The target is a DUF6504 domain-containing protein from Bacillota, with this sequence: MRLVDRPISVAAPGGRPAAFTWRGRTLTVGAVLEVWADTGEWWRGEPEKIFYRLTAAGGLYELYFEPSSAGWHLYKVYD

The binder is an antibody Fv, starting from these heavy and light chains: VH: EVQLVESGGGLVQPGGSLRLSCAASGFTISDYLMHWVRQAPGKGLEWVASIYAGASVTYYADSVKGRFTISADTSKNTAYLQMNSLRAEDTAVYYCAREKVGSYSGTGMDYWGQGTLVTVSS VL: DIQMTQSPSSLSASVGDRVTITCRASQSIFIVVAWYQQKPGKAPKLLIYSNSNLQSGVPSRFSGSRSGTDFTLTISSLQPEDFATYYCQQTFHVLNGVYTFGQGTKVEIK

A model of the two together, with the target as the first chain:
């Protein structure tokens, strides 16, 4: 497992990650395995980060969406 | 100048088929999400289907799954909607629209075509 | 399975009025909303994205906000060109990858 935590381009129709571009390659998401949020001030309806654990190109990845910036990051890459 | 031009609408009998085209100019469709959104006469907007040609992924509303197929020809910079097994409730103006792909999501559909009318009637 | 319920379905207003349109999501999970304006016989035009961001070329009298599952479009001083139908749209859902429009709100001249 490698911690990356860098911005990436994500195609996410309706908010579900479908593809992302990492190091010049566009990877198609196979399955979203788990979705969770950090606990920020959730009672106000806006978590700080929303995490997605997913498969792509035979690998396992974690992305997160940051509502405040509307931005996506690649968080972790699993060996 | 970004432009989207729909074509292929018309009158068709129930059970029939039509293919809609969305010709894009001013941008490369494989860099964007492309959508079909329809509007029945006097009614609201309904999302139908989406394609991200950059990764060959497609999405459909439940109301059209198994009957409609969205596709793209990147060499012609054109998206398509193949509509089969048409029903009276598919009668609508069909718009194509684009949505940005990038490090940001939820940016909405920033450019729309003029729409093409599909009428499903005996 | 998210529904976006818009209110009111229609309203009558005068030039210069402050107009408020509300869109309510059926579930309390995080979602993101866009707002569109549509005039008769024309395609929709994007006004607001990501709840509160003004699309380029849209006048500053338009604003959007969120409180819980309620999303609000406000026109601070209605102009003659603002008589139209307005739609909210769910554009981000943490669990589902679909798009849902509200039923629309028609703003008419009083």
């Amino acid at each position: 497992m490698r911690l990356v935590d860098r911005p990436i381009s994500v195609a996410a129709p309706g908010g579900r990650p479908a593809a992302f571009t990492w190091r010049g390659r566009t990877l198609t998401v196979g399955a979203v395995l788990e979705v969770w949020a950090d606990t920020g001030e959730w009672w106000r309806g806006e978590p700080e980060k929303i995490f997605y654990r997913l498969t792509a190109a035979g690998g396992l990845y974690e992305l997160y969406f940051e509502p405040s910036s509307a931005g996506w990051h690649l968080y972790k890459v699993y060996d | 100048e970004v432009q989207l031009v729909e074509s292929g609408g018309g009158l068709v009998q129930p059970g029939g088929s039509l293919r809609l085209s969305c010709a894009a100019s001013g941008f490369t469709i494989s860099d964007y999400l492309m959508h079909w959104v329809r509007q029945a006469p006097g009614k609201g907007l309904e999302w139908v289907a989406s394609i991200y040609a950059g990764a060959s992924v497609t999405y459909y509303a439940d109301s059209v799954k198994g009957r409609f197929t969205i596709s793209a020809d990147t060499s012609k910079n054109t998206a398509y909607l193949q509509m089969n097994s048409l029903r009276a409730e598919d009668t609508a103006v069909y718009y194509c629209a684009r949505e940005k792909v990038g490090s940001y999501s939820g940016t909405g559909m920033d450019y729309w075509g003029q729409g093409t009318l599909v009428t499903v009637s005996s | 399975d998210i529904q976006m319920t818009q209110s009111p379905s229609s309203l009558s207003a005068s030039v210069g009025d402050r107009v408020t349109i509300t869109c309510r999501a059926s579930q309390s999970i995080f979602i993101v909303v866009a707002w569109y304006q549509q005039k008769p016989g024309k395609a929709p035009k994007l006004l607001i994205y990501s709840n509160s961001n003004l699309q380029s070329g849209v006048p500053s009298r338009f604003s959007g906000s969120r409180s819980g599952t309620d999303f609000t479009l406000t026109i601070s001083s209605l102009q003659p060109e603002d008589f139209a139908t307005y739609y909210c749209q769910q554009t981000f859902h943490v669990l589902n990858g679909v798009y849902t429009f509200g039923q629309g709100t028609k703003v008419e001249i009083k």

The site takes in the target's strand and loop residues from P7 to A19, a helical pair, W42 and W43, and further strand residues including I50, Y52, F65 and A70 to W72. Numbering is sequential along each chain, and binder residues are always marked heavy or light. Structures and outcomes are computed rather than measured, so every effect on binding is a prediction. The starting design, which cannot be placed reliably on the target, is the first parent sequence.

The first step, Y to N at heavy position 52, likely disfavors complex formation. A small amide replaces an aromatic ring in CDR-H2, but neither design has a dependable pose to explain the result.

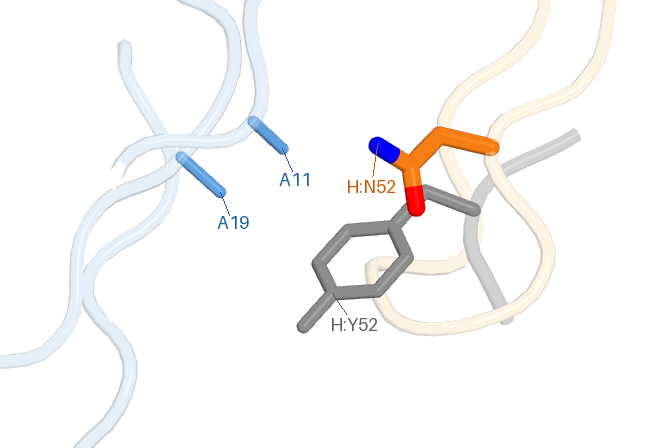
Y to N at heavy position 52, with the old side chain gray, the new one orange and target A11 and A19 blue. Only one of the repeated predictions is pictured each time, with dashes for its possible hydrogen bonds; some don't hold up in repeat predictions, and the text doesn't count them.

Modelling L to R at heavy position 33 with V to A at heavy position 57 places the pair below the parent sequence. One replacement adds charge and the other trims nonpolar surface. With the pose still uncertain, neither can be singled out.

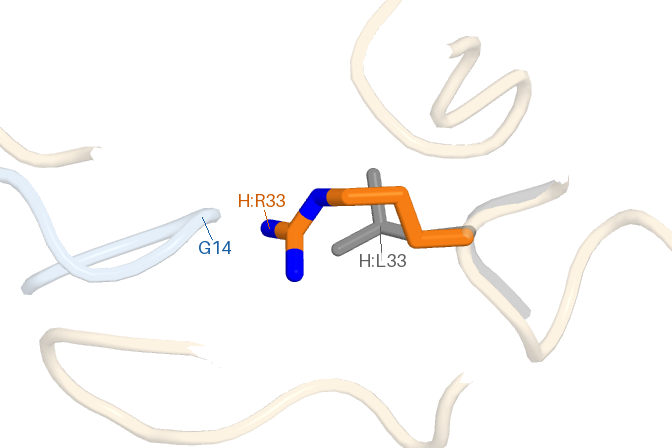
L to R at heavy position 33 near target G14, with the old binder laid onto the new pose.

S to L at heavy position 103 with I to D at light position 29 is predicted to enhance affinity. A defined pose now emerges. In CDR-H3, heavy L103 rests against target P7 and I8 and shares a backbone hydrogen bond with W72, while light D29 in CDR-L1 meets W42. Leucine plausibly suits that nonpolar patch better than serine, though either replacement could be responsible. Both enter the parent sequence.

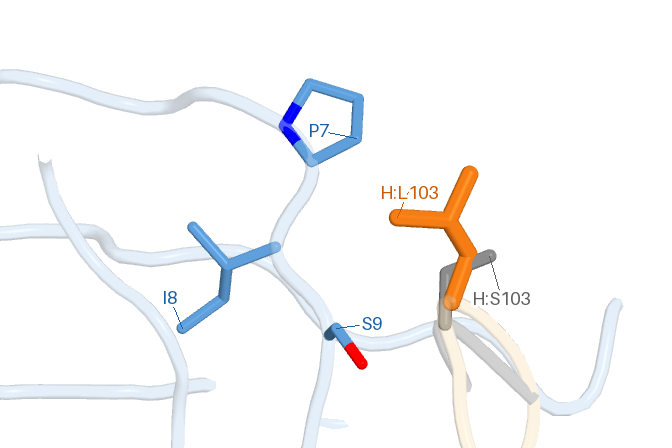
S to L at heavy position 103, with target P7, I8 and S9.

Y to V at heavy position 52 with L to I at heavy position 103 likely disfavors complex formation strongly. In the parent sequence, heavy Y52 covers target A11 and A19, and heavy L103 covers P7 and I8. The variant has no settled pose. Both new residues are nonpolar but branch close to the backbone, suggesting that shape matters as well as hydrophobicity.

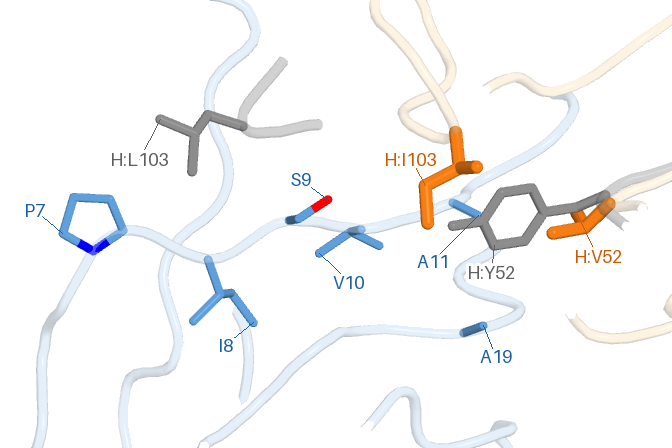
L to I at heavy position 103 and Y to V at heavy position 52, laid onto the earlier pose beside target P7 to A11 and A19.

Y to T at heavy position 52 with S to Y at heavy position 105 is computed to fall far below the parent sequence. Heavy S105 had hydrogen-bonded to target W72 and the backbone of A70, and the pose is now uncertain. Crowding there, loss of the heavy Y52 ring, or both may be the cause.

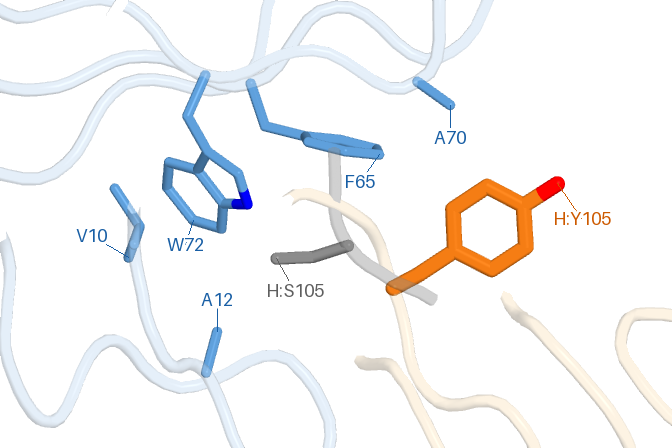
S to Y at heavy position 105, with target V10, A12, F65, A70 and W72.

F to K at light position 92 is predicted to reduce affinity. This CDR-L3 phenylalanine lies against target G15, F65 and W72, whereas lysine only grazes G14. Light V94 also loses I50, and new contacts from light F30 and light Y49 apparently do not compensate. A flexible, charged side chain seems a poor partner for this aromatic patch.

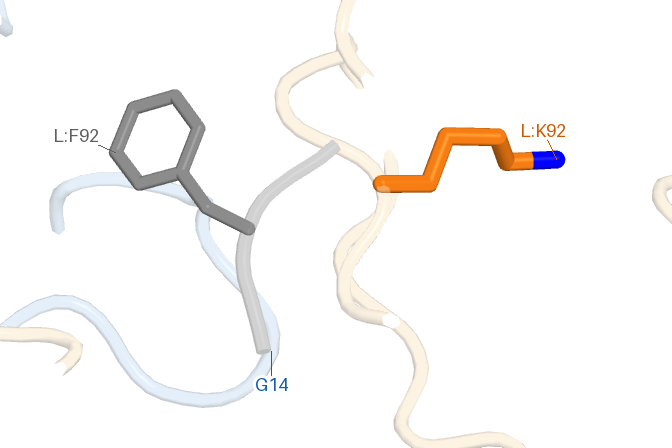
F to K at light position 92 near target G14, with the old binder laid onto the new pose.

Y to H at heavy position 59 with S to R at light position 50 likely favors complex formation. Heavy H59 keeps the tyrosine's contact with target P13 but gives up A18. In CDR-L2, light R50 lies against A70, which the shorter serine hardly reached. Heavy A55 gains a backbone hydrogen bond to T28, while heavy S105 loses its packing against W72. The credit cannot be divided, and both replacements are carried forward.

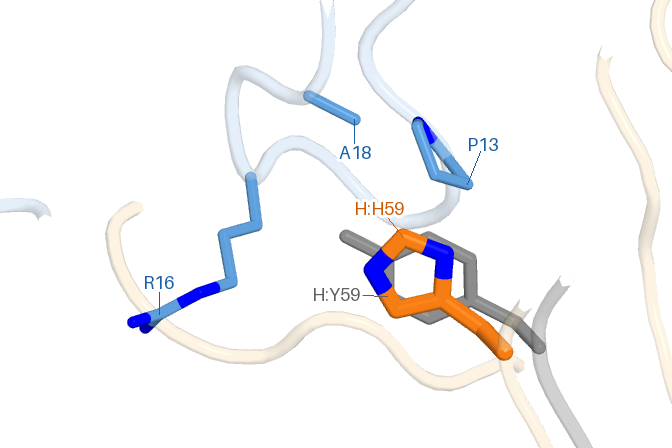
Y to H at heavy position 59, with target P13, R16 and A18.

Modelling puts G to Y at heavy position 54 with F to S at light position 30 below the parent sequence. Heavy Y54 gains packing against target T26 and light R50 bonds to the backbone of S69, but the bond to T28 disappears. Light S30 keeps none of the phenylalanine's contacts with E46, P47, I50 and P67. The losses seem to outweigh the gains.

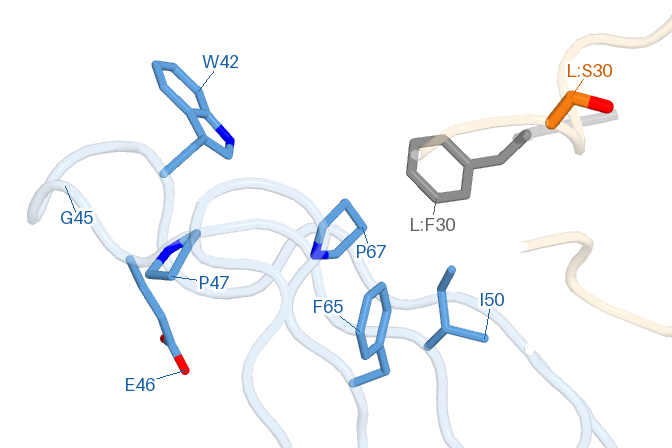
F to S at light position 30, with target residues including E46, P47, I50 and P67.

L to I at heavy position 33 is expected to lower affinity. Either isomer in CDR-H1 touches target P13, and heavy A55 even gains packing against T28, so the contacts do not explain the decline.

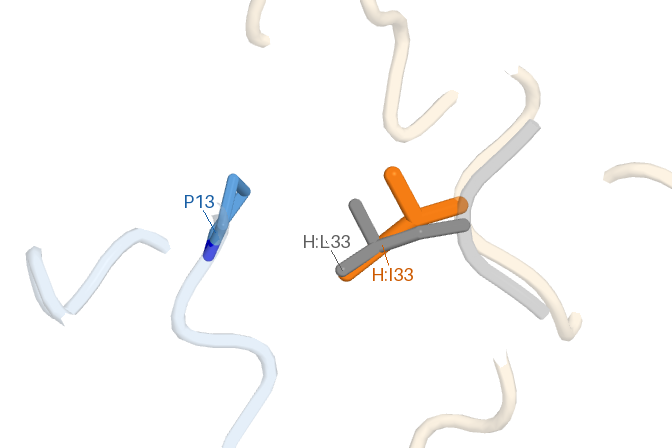
L to I at heavy position 33, beside target P13.

G to H at heavy position 102 with S to F at light position 28 likely works strongly against complex formation. Heavy G102 had paired with the backbone of target V10, while light S28 only brushed W43 and R44. The variant cannot be placed reliably. Close backbone pairing may leave no room for histidine, although the added phenylalanine could also contribute.

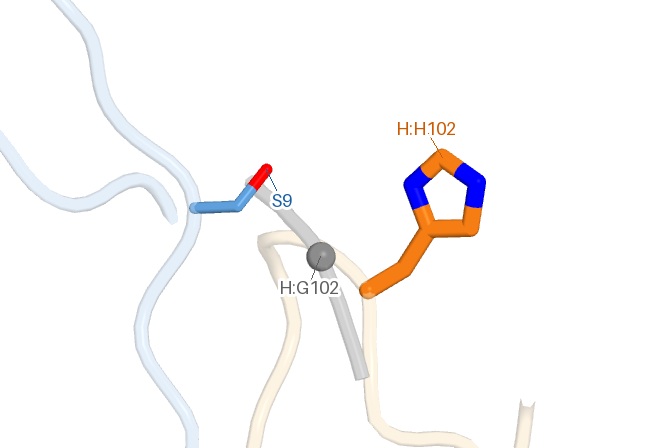
G to H at heavy position 102, beside target S9.

D to Y at light position 29 with F to I at light position 92 is computed to stand about level with the parent sequence, and is not kept. Light Y29 leans on target W43, where aspartate had made a backbone hydrogen bond. Light I92 loses F65 and W72 and merely skims G14 and G15. New packing, including heavy Y104 against S69, may offset that loss.

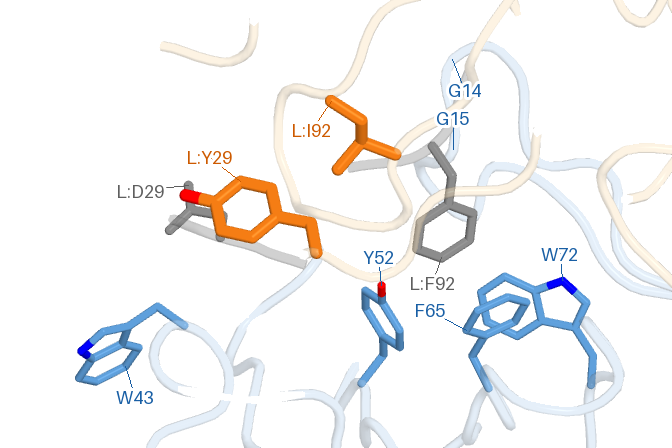
F to I at light position 92 and D to Y at light position 29, with target residues including G15, W43, F65 and W72.

Y to P at heavy position 104 with V to G at light position 94 is predicted to reduce affinity sharply. Heavy Y104 had covered target A70 and G71, and light V94 had touched W42 and I50 while its backbone bonded to target Y52. No clear pose remains. Proline restricts a backbone and glycine loosens one, so either loop could lose its shape along with its packing.

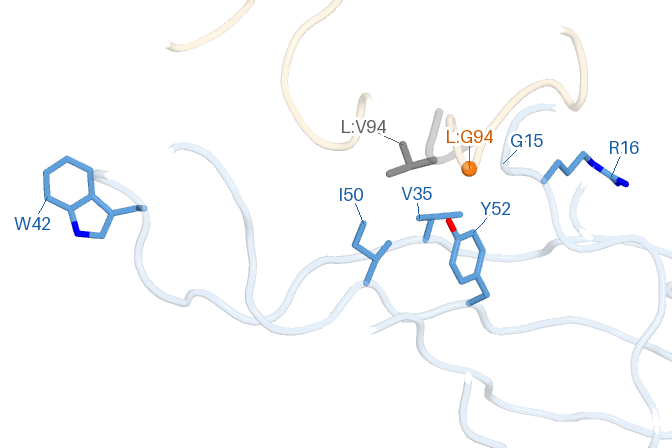
V to G at light position 94, with target residues including W42, I50 and Y52.

Y to Q at heavy position 52 with F to M at light position 92 likely disfavors complex formation by a wide margin. Flexible chains replace the ring on target A11 and A19 and the ring on G15, F65 and W72. The pose becomes uncertain, perhaps for want of these rigid surfaces.

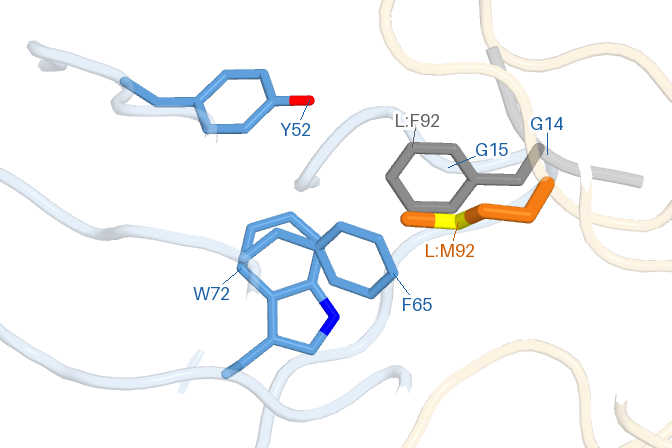
F to M at light position 92, with target G14, G15, Y52, F65 and W72.

Modelling places H to V at heavy position 59 above the parent sequence, and it is kept. Both residues touch target P13, so the contacts offer no explanation. A compact nonpolar side chain may simply suit the proline ring better.

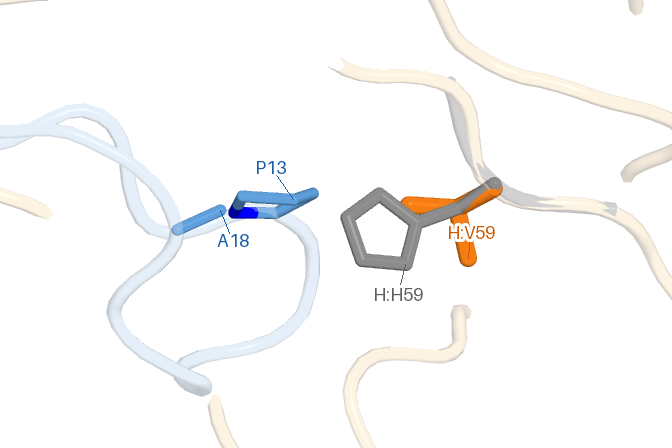
H to V at heavy position 59, with target P13 and A18.

V to T at heavy position 101 with G to S at heavy position 102 is expected to weaken affinity greatly. Heavy V101 had touched target A11 and heavy G102 had bonded to V10, but neither successor holds a steady contact. Contacts with P7, A19 and T28 also vanish, while heavy S105 takes up A12. Small changes here appear to displace CDR-H3.

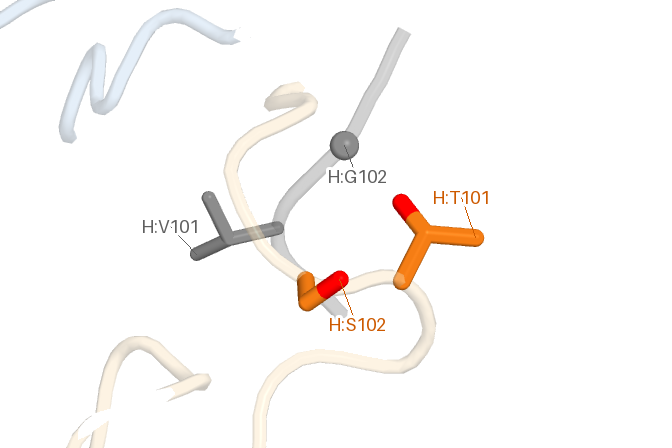
G to S at heavy position 102 and V to T at heavy position 101, with the old binder laid onto the new pose.

F to E at light position 30 with F to Y at light position 92 likely leaves complex formation about unchanged, and the parent sequence stands. Light E30 gives up target E46, F65 and P67. Light Y92 retains G15, F65 and W72 and adds a hydrogen bond to target Y52, which may balance the loss.

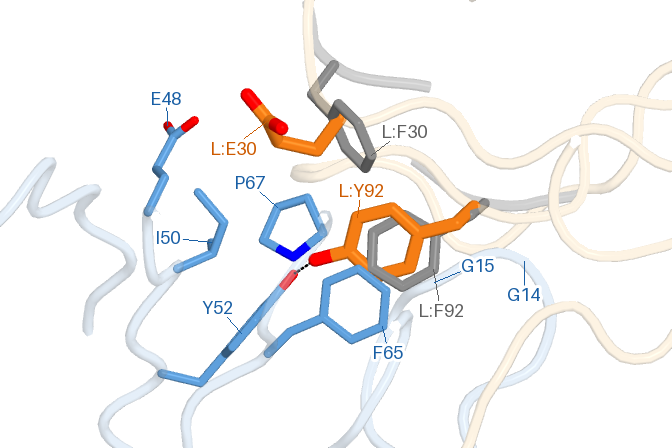
F to Y at light position 92 and F to E at light position 30, with target residues including G15, Y52, F65 and P67.

The best design carries heavy V59, heavy L103, light D29 and light R50. It has a confidently modelled interface and is predicted to bind far better than the start: VH: EVQLVESGGGLVQPGGSLRLSCAASGFTISDYLMHWVRQAPGKGLEWVASIYAGASVTVYADSVKGRFTISADTSKNTAYLQMNSLRAEDTAVYYCAREKVGLYSGTGMDYWGQGTLVTVSS VL: DIQMTQSPSSLSASVGDRVTITCRASQSDFIVVAWYQQKPGKAPKLLIYRNSNLQSGVPSRFSGSRSGTDFTLTISSLQPEDFATYYCQQTFHVLNGVYTFGQGTKVEIK

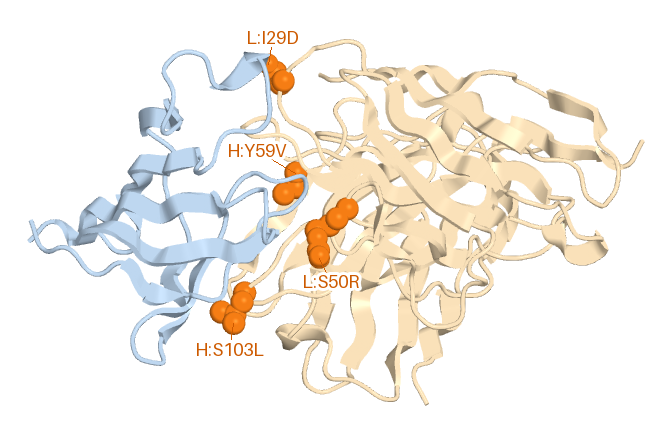
The final complex, with the target pale blue, the binder pale orange and the changed side chains as orange spheres.

The predictions favor a CDR-H3 that hydrogen-bonds to the target's backbone at V10, W72 and A70, through heavy G102, heavy L103 and heavy S105. Keep heavy positions 102 and 105 small, with leucine against P7 and I8, and preserve the packing of heavy V101 and heavy Y104. Around target P13, nonpolar heavy L33 and heavy V59 are preferred, alongside light Y99. Retain heavy Y52 over A11 and A19, since every variant lacking it fares worse.

In CDR-L3, light positions 93 to 95 supply backbone hydrogen bonds, and F or Y at light position 92 maintains contact with F65 and W72. Light D29 and light R50 accompany predicted gains but are never tested alone. The models argue against lysine at light position 92 and isoleucine at heavy position 33 and, less certainly because the replacements are paired, against added bulk or proline in CDR-H3 and glycine at light position 94.